A nanobody against a DUF3024 domain-containing protein

The target was a DUF3024 domain-containing protein from a Deltaproteobacteria bacterium, possibly a single domain of a longer chain. The site lay along a helix near its N terminus and extended onto neighbouring strands, loops and the start of a later helix. All structures and outcomes here were computed, with each effect on binding judged by how a structure prediction model rated the interface, and nothing was measured.

Target sequence: MAAGREGDELMADFTEAYVRRALEPRLRGHGTIEVQQSGPSGFTIIHHYTSEWNGRPVSLPIARLRPNGNMLRLYWKRANGRWAPYQSNGHGQFVDSLDSCLKEIDADRWRCFWG

Starting nanobody sequence: QVQLQESGGGLVQAGGSLRLSCAASERNPSIIAMGWFRQGPGKEREFAAAISRDGGLTYYADSVKGRFTISRDNDKNTVYLQMNSLKPDDTAVYYCAAYAPLRFTVKKVEDAFSYWGQGTQVTVSS

Predicted structure:
Amino acid sequence: MAAGREGDELMADFTEAYVRRALEPRLRGHGTIEVQQSGPSGFTIIHHYTSEWNGRPVSLPIARLRPNGNMLRLYWKRANGRWAPYQSNGHGQFVDSLDSCLKEIDADRWRCFWG
Amino acid sequence: QVQLQESGGGLVQAGGSLRLSCAASERNPSIIAMGWFRQGPGKEREFAAAISRDGGLTYYADSVKGRFTISRDNDKNTVYLQMNSLKPDDTAVYYCAAYAPLRFTVKKVEDAFSYWGQGTQVTVSS
Repeated sequence: MAAGREGDELMADFTEAYVRRALEPRLRGHGTIEVQQSGPSGFTIIHHYTSEWNGRPVSLPIARLRPNGNMLRLYWKRANGRWAPYQSNGHGQFVDSLDSCLKEIDADRWRCFWG
Repeated sequence: QVQLQESGGGLVQAGGSLRLSCAASERNPSIIAMGWFRQGPGKEREFAAAISRDGGLTYYADSVKGRFTISRDNDKNTVYLQMNSLKPDDTAVYYCAAYAPLRFTVKKVEDAFSYWGQGTQVTVSS
């Protein structure tokens, strides 16, 4: 029945809107945020923008979040193209609430997420 | 573990109004939304409304849009459903539910919600 597909779309739209509200203010109008499903319950955050250096469109995967218990494990994409666990203190994986993960992404204290 | 308790259900005449409340027993940082589902006699449970933790995002089923308003108070542990212009078809058990983004792919929207109240009966006469 169509209700199952509408349920997936509703939850995806809600999570994307939630993430966009947290992250798009730092963009100051330069591009948009998309949330793509990554596996059965994880998702990847993508920044779409036009490069100021060469004028071309860029779709930059900035973070990946995967369930770990009732919290989320945060990943970042290294320059070599590989996803790595985010480790803000140099130890262990960052596993926390969505809000905490979004705060880390927004602050980008180690220049991991935004390229 | 968070516990959800609904209140405010009852009997009301068609055209009338009710306000439902849902209190959460504790804050849970994984929860990013709370909402309401309902199950009428002989029907499957269906989504009615949801509101984000910060209150900035609201969603409504088409069947209630314009008549129901979901809100939350400033302590963030309680959500409300203001139900206006009630119809007999709104008769249902109303369930409070909470969403954490741990189940992203589901067949039914209700399967994404991890925490549920026990329900409160709303009966709309006439």

Numbering runs sequentially along each chain, without an antibody scheme. In the starting design, the binder's CDR1 and CDR2 gathered around target Phe14 and Tyr18, with salt bridges from CDR2 to target Arg21 and Asp99. CDR3 covered target Met11 and Thr15 and reached out to Gln37 and Asn70. This design served as the running best at the outset, and every variant was built on the running best of the moment.

The first variant, p.Leu102His + p.Thr105Asn in CDR3, scored level with the running best and was not kept. Binder Leu102 had rested on target Pro67 and Asn70, whereas histidine kept only Pro67. Asparagine gave up the threonine's hydrogen bond to target Gln37. Binder Pro101 meanwhile picked up target Phe43, which may have offset these losses.

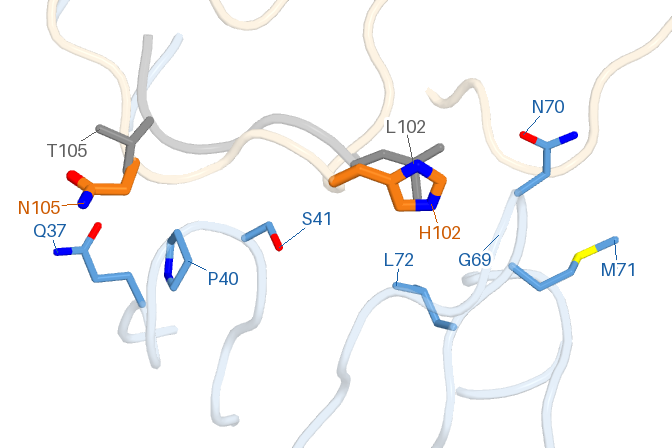
Close-up of p.Leu102His + p.Thr105Asn near target Gln37 and Asn70, with old side chains gray, new ones orange and target residues blue. Throughout, dashed lines are the polar contacts of just the one model drawn; the text counts only contacts that most of the models share.

Pairing p.Leu57Tyr in CDR2 with p.Val106Pro in CDR3 gave a variant that scored below the running best. Binder Leu57 had lain across target Phe14, Ala17, Tyr18 and Arg21, but tyrosine met only Phe14 and Ala17. Proline, which has no amide hydrogen to donate, lost the backbone hydrogen bond from binder Val106 to target Asp8. Either replacement could have been responsible.

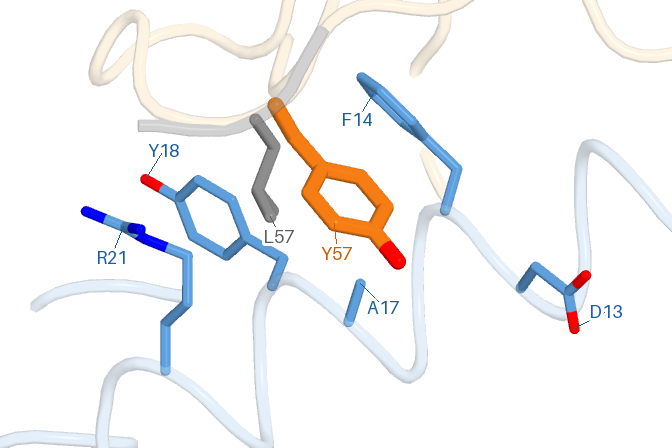
The p.Leu57Tyr replacement beside target Phe14, Ala17, Tyr18 and Arg21.

With p.Arg53Asn in CDR2, the design scored above the running best and took its place. The arginine had formed a salt bridge with target Asp99. Asparagine held Asp99 through a hydrogen bond instead, and it also packed against and hydrogen-bonded to target Tyr18. Engaging that tyrosine was probably worth more than the charge pair alone.

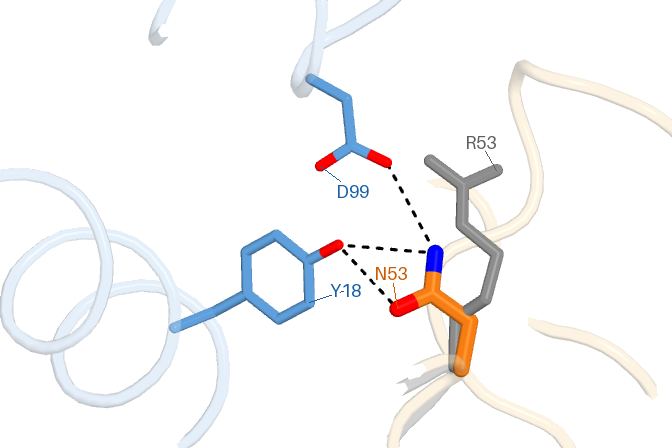
Binder position 53 in p.Arg53Asn, with target Tyr18 and Asp99.

The combination p.Leu57Ala + p.Phe113Leu scored far below the running best. No reliable binding arrangement emerged, so the new contacts could not be read. Alanine removed most of the side chain that had covered the target helix from Phe14 to Arg21, while leucine replaced a CDR3 ring that had leaned on target Met11. Lost hydrophobic cover was a plausible cause, though the two effects could not be separated.

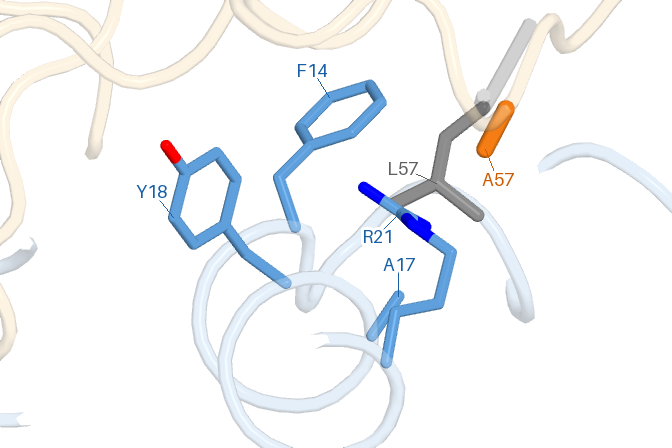
The site of p.Leu57Ala, with target Phe14, Ala17, Tyr18 and Arg21.

In CDR3, p.Phe104Asp scored below the running best. The phenylalanine had sat among target Ala12, Thr15, Gln37 and Phe43, between helix and strands. Aspartate left that niche and only grazed target Pro40 and Ser41, presumably because burying a carboxylate there was costly. Binder Pro101 also let go of target Leu98, and binder Val106 lost its backbone bond to target Asp8.

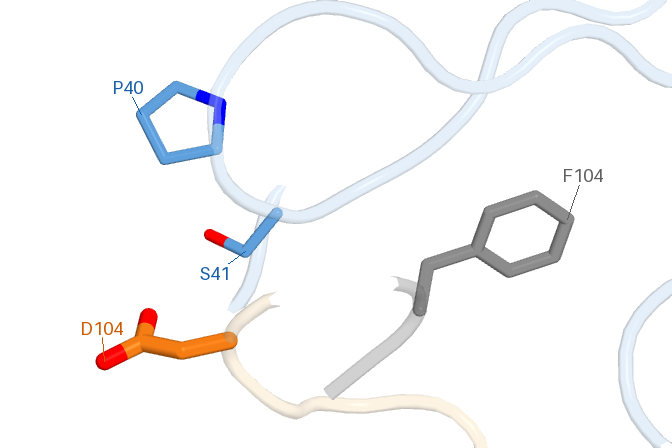
The p.Phe104Asp replacement near target Pro40 and Ser41, with the old binder superimposed on the new pose.

Made on its own, p.Leu57Phe scored below the running best. Like tyrosine earlier, the ring touched target Phe14 and Ala17 but missed Tyr18 and Arg21. Binder Ser52 and Asn53 also came away from target Tyr18. A rigid ring apparently fitted this stretch of helix less well than a branched leucine and disturbed its CDR2 neighbours.

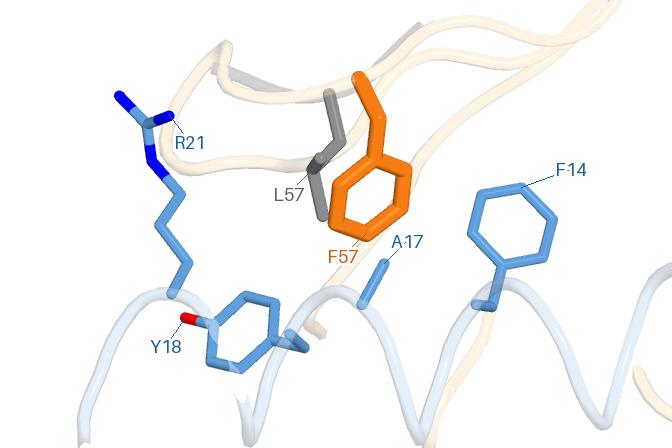
Close-up of p.Leu57Phe with target Phe14, Ala17, Tyr18 and Arg21.

At the same position, p.Leu57Asp scored below the running best. Aspartate formed a salt bridge with target Arg21 but surrendered the leucine's packing. Binder Asn53 lost target Tyr18, and binder Ile32 lost target Phe14. New contacts, including binder Ala50 on target Phe14 and binder Asp54 on target Tyr18, did not compensate, which suggested that a fitted nonpolar surface mattered more here than charge.

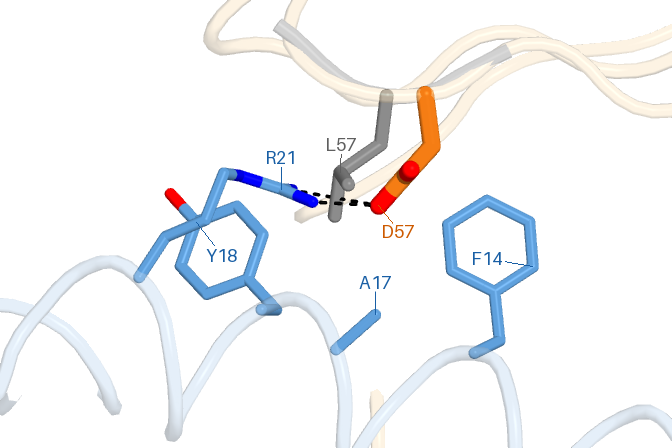
The p.Leu57Asp replacement alongside target Phe14, Ala17, Tyr18 and Arg21.

Also in CDR2, p.Ser52Arg scored far below the running best. The small serine had nestled against target Phe14 and Tyr18, whereas arginine met only Phe14. The binder shifted on the target, and binder Asn53 lost its hold on target Tyr18 and Asp99. There was probably no room for a long, charged side chain so close to the helix.

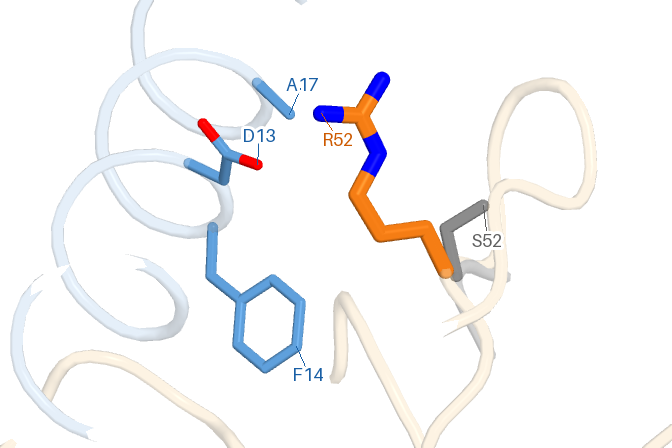
The p.Ser52Arg replacement near target Asp13, Phe14 and Ala17, with the old binder overlaid on the new pose.

The CDR3 replacement p.Lys107Arg scored on a par with the running best and was set aside. Lysine had shared a main-chain hydrogen bond with target Gly7, while arginine merely brushed target Gly7 and Asp8. That peripheral bond evidently counted for little.

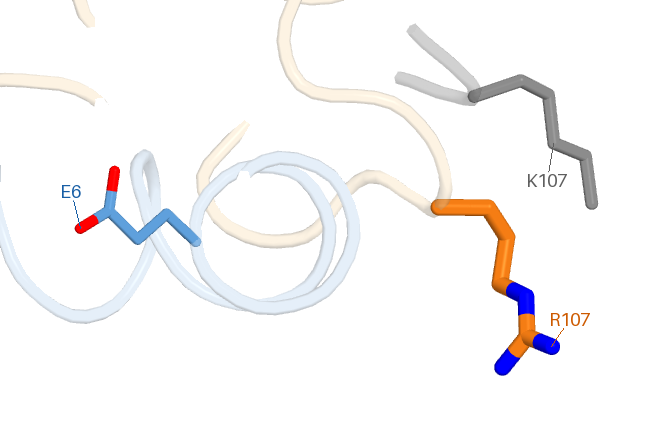
Close-up of p.Lys107Arg with target Glu6.

For p.Pro101Leu, the design scored about the same as the running best, so proline stayed. Leucine gave up the proline's contact with target Leu98, but binder Leu102 left target Asn70 to cover Thr15, Phe43 and Leu98. Binder Tyr99 lost its hydrogen bond to target Thr15, and binder Phe113 its contact with target Met11. CDR3 seemed to have traded one set of contacts for another of similar worth.

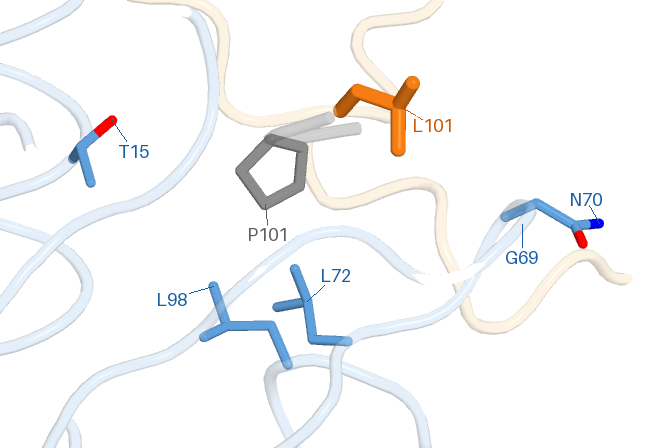
The p.Pro101Leu replacement among target Thr15, Gly69, Asn70 and Leu98.

The variant p.Ile32Met + p.Lys108Arg scored far below the running best, and its placement on the target was too uncertain to interpret. In CDR1, binder Ile32 had been wedged among target Phe14, Tyr18 and Leu98, while Lys108 in CDR3 had scarcely reached target Gly7. That made the loss of the compact, branched isoleucine the likelier cause, but neither replacement was tested alone.

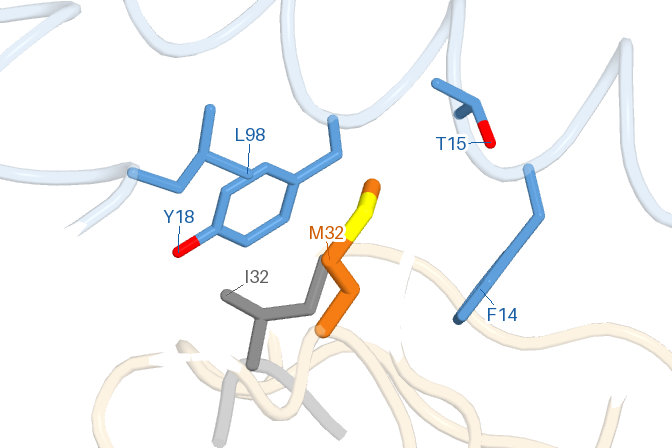
The site of p.Ile32Met, with target Phe14, Thr15, Tyr18 and Leu98.

Together, p.Phe104Leu + p.Thr105Arg scored above the running best, and both were carried forward. Leucine kept the phenylalanine's contacts with target Ala12, Thr15, Gln37 and Phe43 and added Val35. The hydrogen bond from binder Thr105 to target Gln37 gave way to backbone bonds from both new residues. Binder Leu102 exchanged target Asn70 for Pro67 and a main-chain bond with Gly42, while binder Tyr99 left target Phe14 and binder Val106 lost its bond to target Asp8. The loop seemed to settle more snugly against the strands, an effect attributable only to the pair.

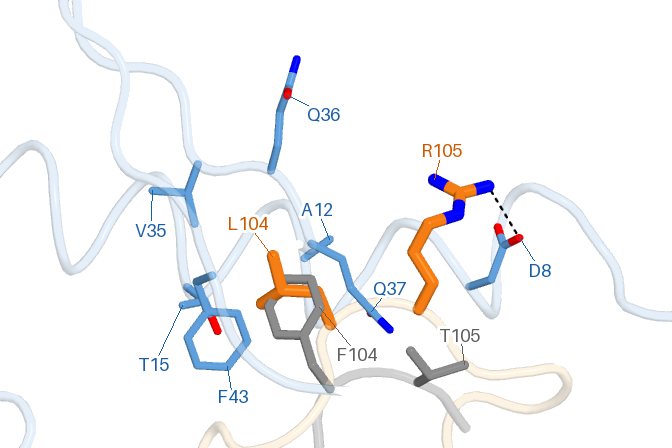
Close-up of p.Phe104Leu + p.Thr105Arg with target Ala12, Thr15, Val35, Gln37 and Phe43.

At the end of CDR3, p.Tyr115Phe scored level with the running best and was not adopted. The tyrosine had only skimmed target Asn70, and phenylalanine made no lasting contact, although binder Tyr59 gained one with target Asp13. The hydroxyl appeared dispensable in this background.

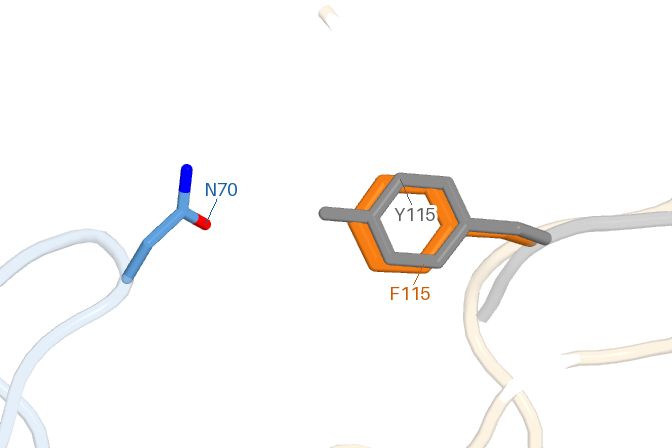
The p.Tyr115Phe replacement near target Asn70.

When p.Leu104Val was tried, the design scored below the running best. Valine still touched target Thr15 and Gln37 and made a main-chain bond with Ala12, but it no longer reached Val35 or Phe43, and the backbone bond to Gln37 disappeared. Being hydrophobic was seemingly not enough, since the side chain also had to extend to the strands.

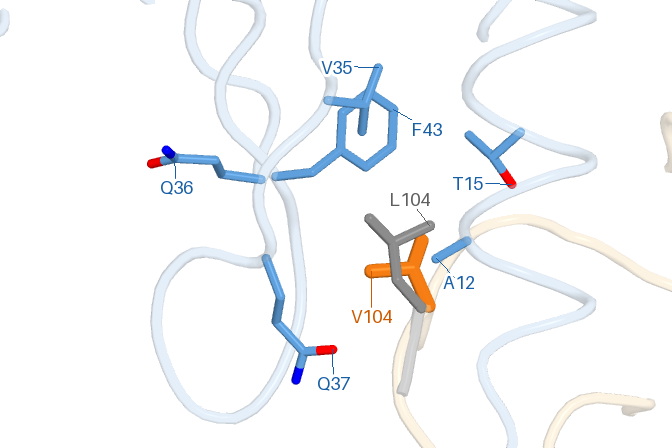
Close-up of p.Leu104Val with target Ala12, Thr15, Val35, Gln37 and Phe43.

In CDR1, p.Pro29Thr scored far below the running best. Both residues lay at the fringe of target Met71 and Ser97, and the only contact lost was between binder Leu104 and target Val35. The contacts did not explain so large a drop. Proline may have been holding CDR1 in shape by restricting its backbone.

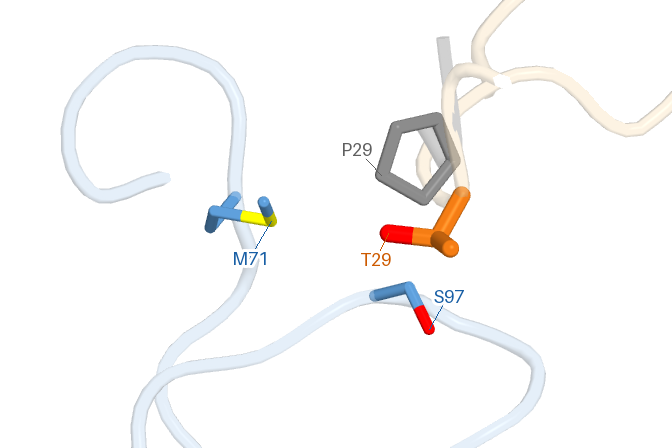
The p.Pro29Thr replacement beside target Met71 and Ser97.

Back in CDR3, p.Ala100Leu scored above the running best and replaced it. Alanine had made no consistent contact, whereas leucine reached target Asn70, and binder Leu102 returned to that residue too. Binder Leu104 lost target Val35, and binder Val109 lost target Gly7. The extra bulk probably filled an open edge of the interface against the Asn70 loop.

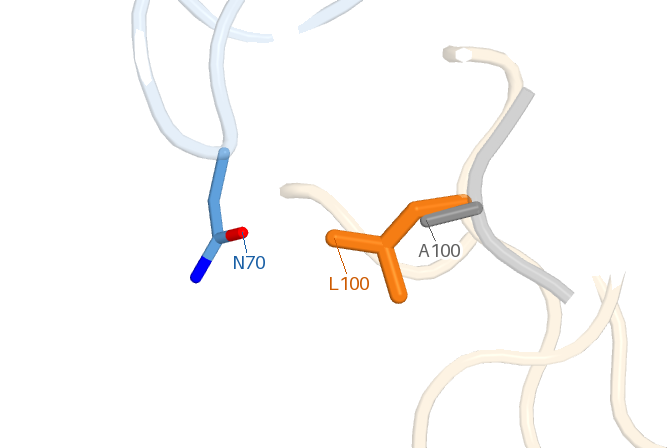
Close-up of p.Ala100Leu with target Asn70.

Repeated in this background, p.Lys107Arg scored no differently to speak of from the running best, and lysine was retained. Neither residue held a stable contact with the target, so swapping one positive side chain for another had little to act on.

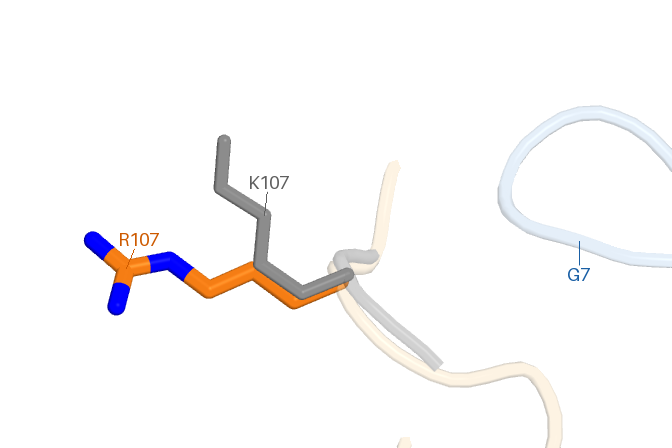
The p.Lys107Arg replacement near target Gly7.

In CDR2, p.Asn53Lys scored about even with the running best and was not kept. Lysine traded the asparagine's hydrogen bonds for a salt bridge with target Asp99 while still packing on Tyr18, and binder Val109 regained target Gly7. Asparagine and lysine both engaged Tyr18 as well as Asp99, which the original arginine had not, and that may have mattered more than the type of polar bond.

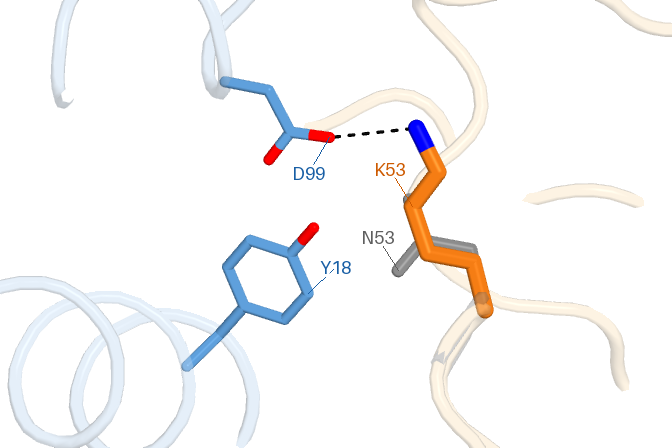
Binder position 53 in p.Asn53Lys, with target Tyr18 and Asp99.

The best design overall carried p.Arg53Asn + p.Ala100Leu + p.Phe104Leu + p.Thr105Arg. It scored far above the starting nanobody, and its interface was predicted with confidence.

Final nanobody sequence: QVQLQESGGGLVQAGGSLRLSCAASERNPSIIAMGWFRQGPGKEREFAAAISNDGGLTYYADSVKGRFTISRDNDKNTVYLQMNSLKPDDTAVYYCAAYLPLRLRVKKVEDAFSYWGQGTQVTVSS

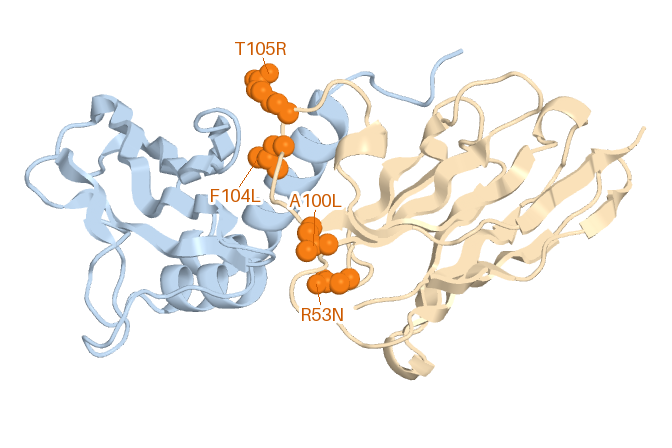
The whole final complex, with the target pale blue, the binder pale orange and the side chains that differ from the start as orange spheres.

The predictions favored a close, largely nonpolar fit around target Phe14 and Tyr18. On the binder, that meant leucine at 57, a small serine at 52 and probably isoleucine at 32, with asparagine or lysine at 53 linking target Tyr18 to Asp99. Binder Asp54 paired with target Arg21, and binder Tyr59, Tyr99, Val109, Ala112 and Phe113 lined the helix around target Leu10 and Met11, though most of these were never varied.

In CDR3, the predictions favored a hydrophobic side chain at 104 long enough to reach target Phe43, best as leucine accompanied by Arg105, and a leucine at 100 against target Asn70. Binder positions 101, 107 and 115, and the pair 102 and 105, tolerated alternatives that brought no advantage. The predictions argued against rings or an acid at 57, arginine at 52, an acid or a short valine at 104, and replacing Pro29, however little it touched the target.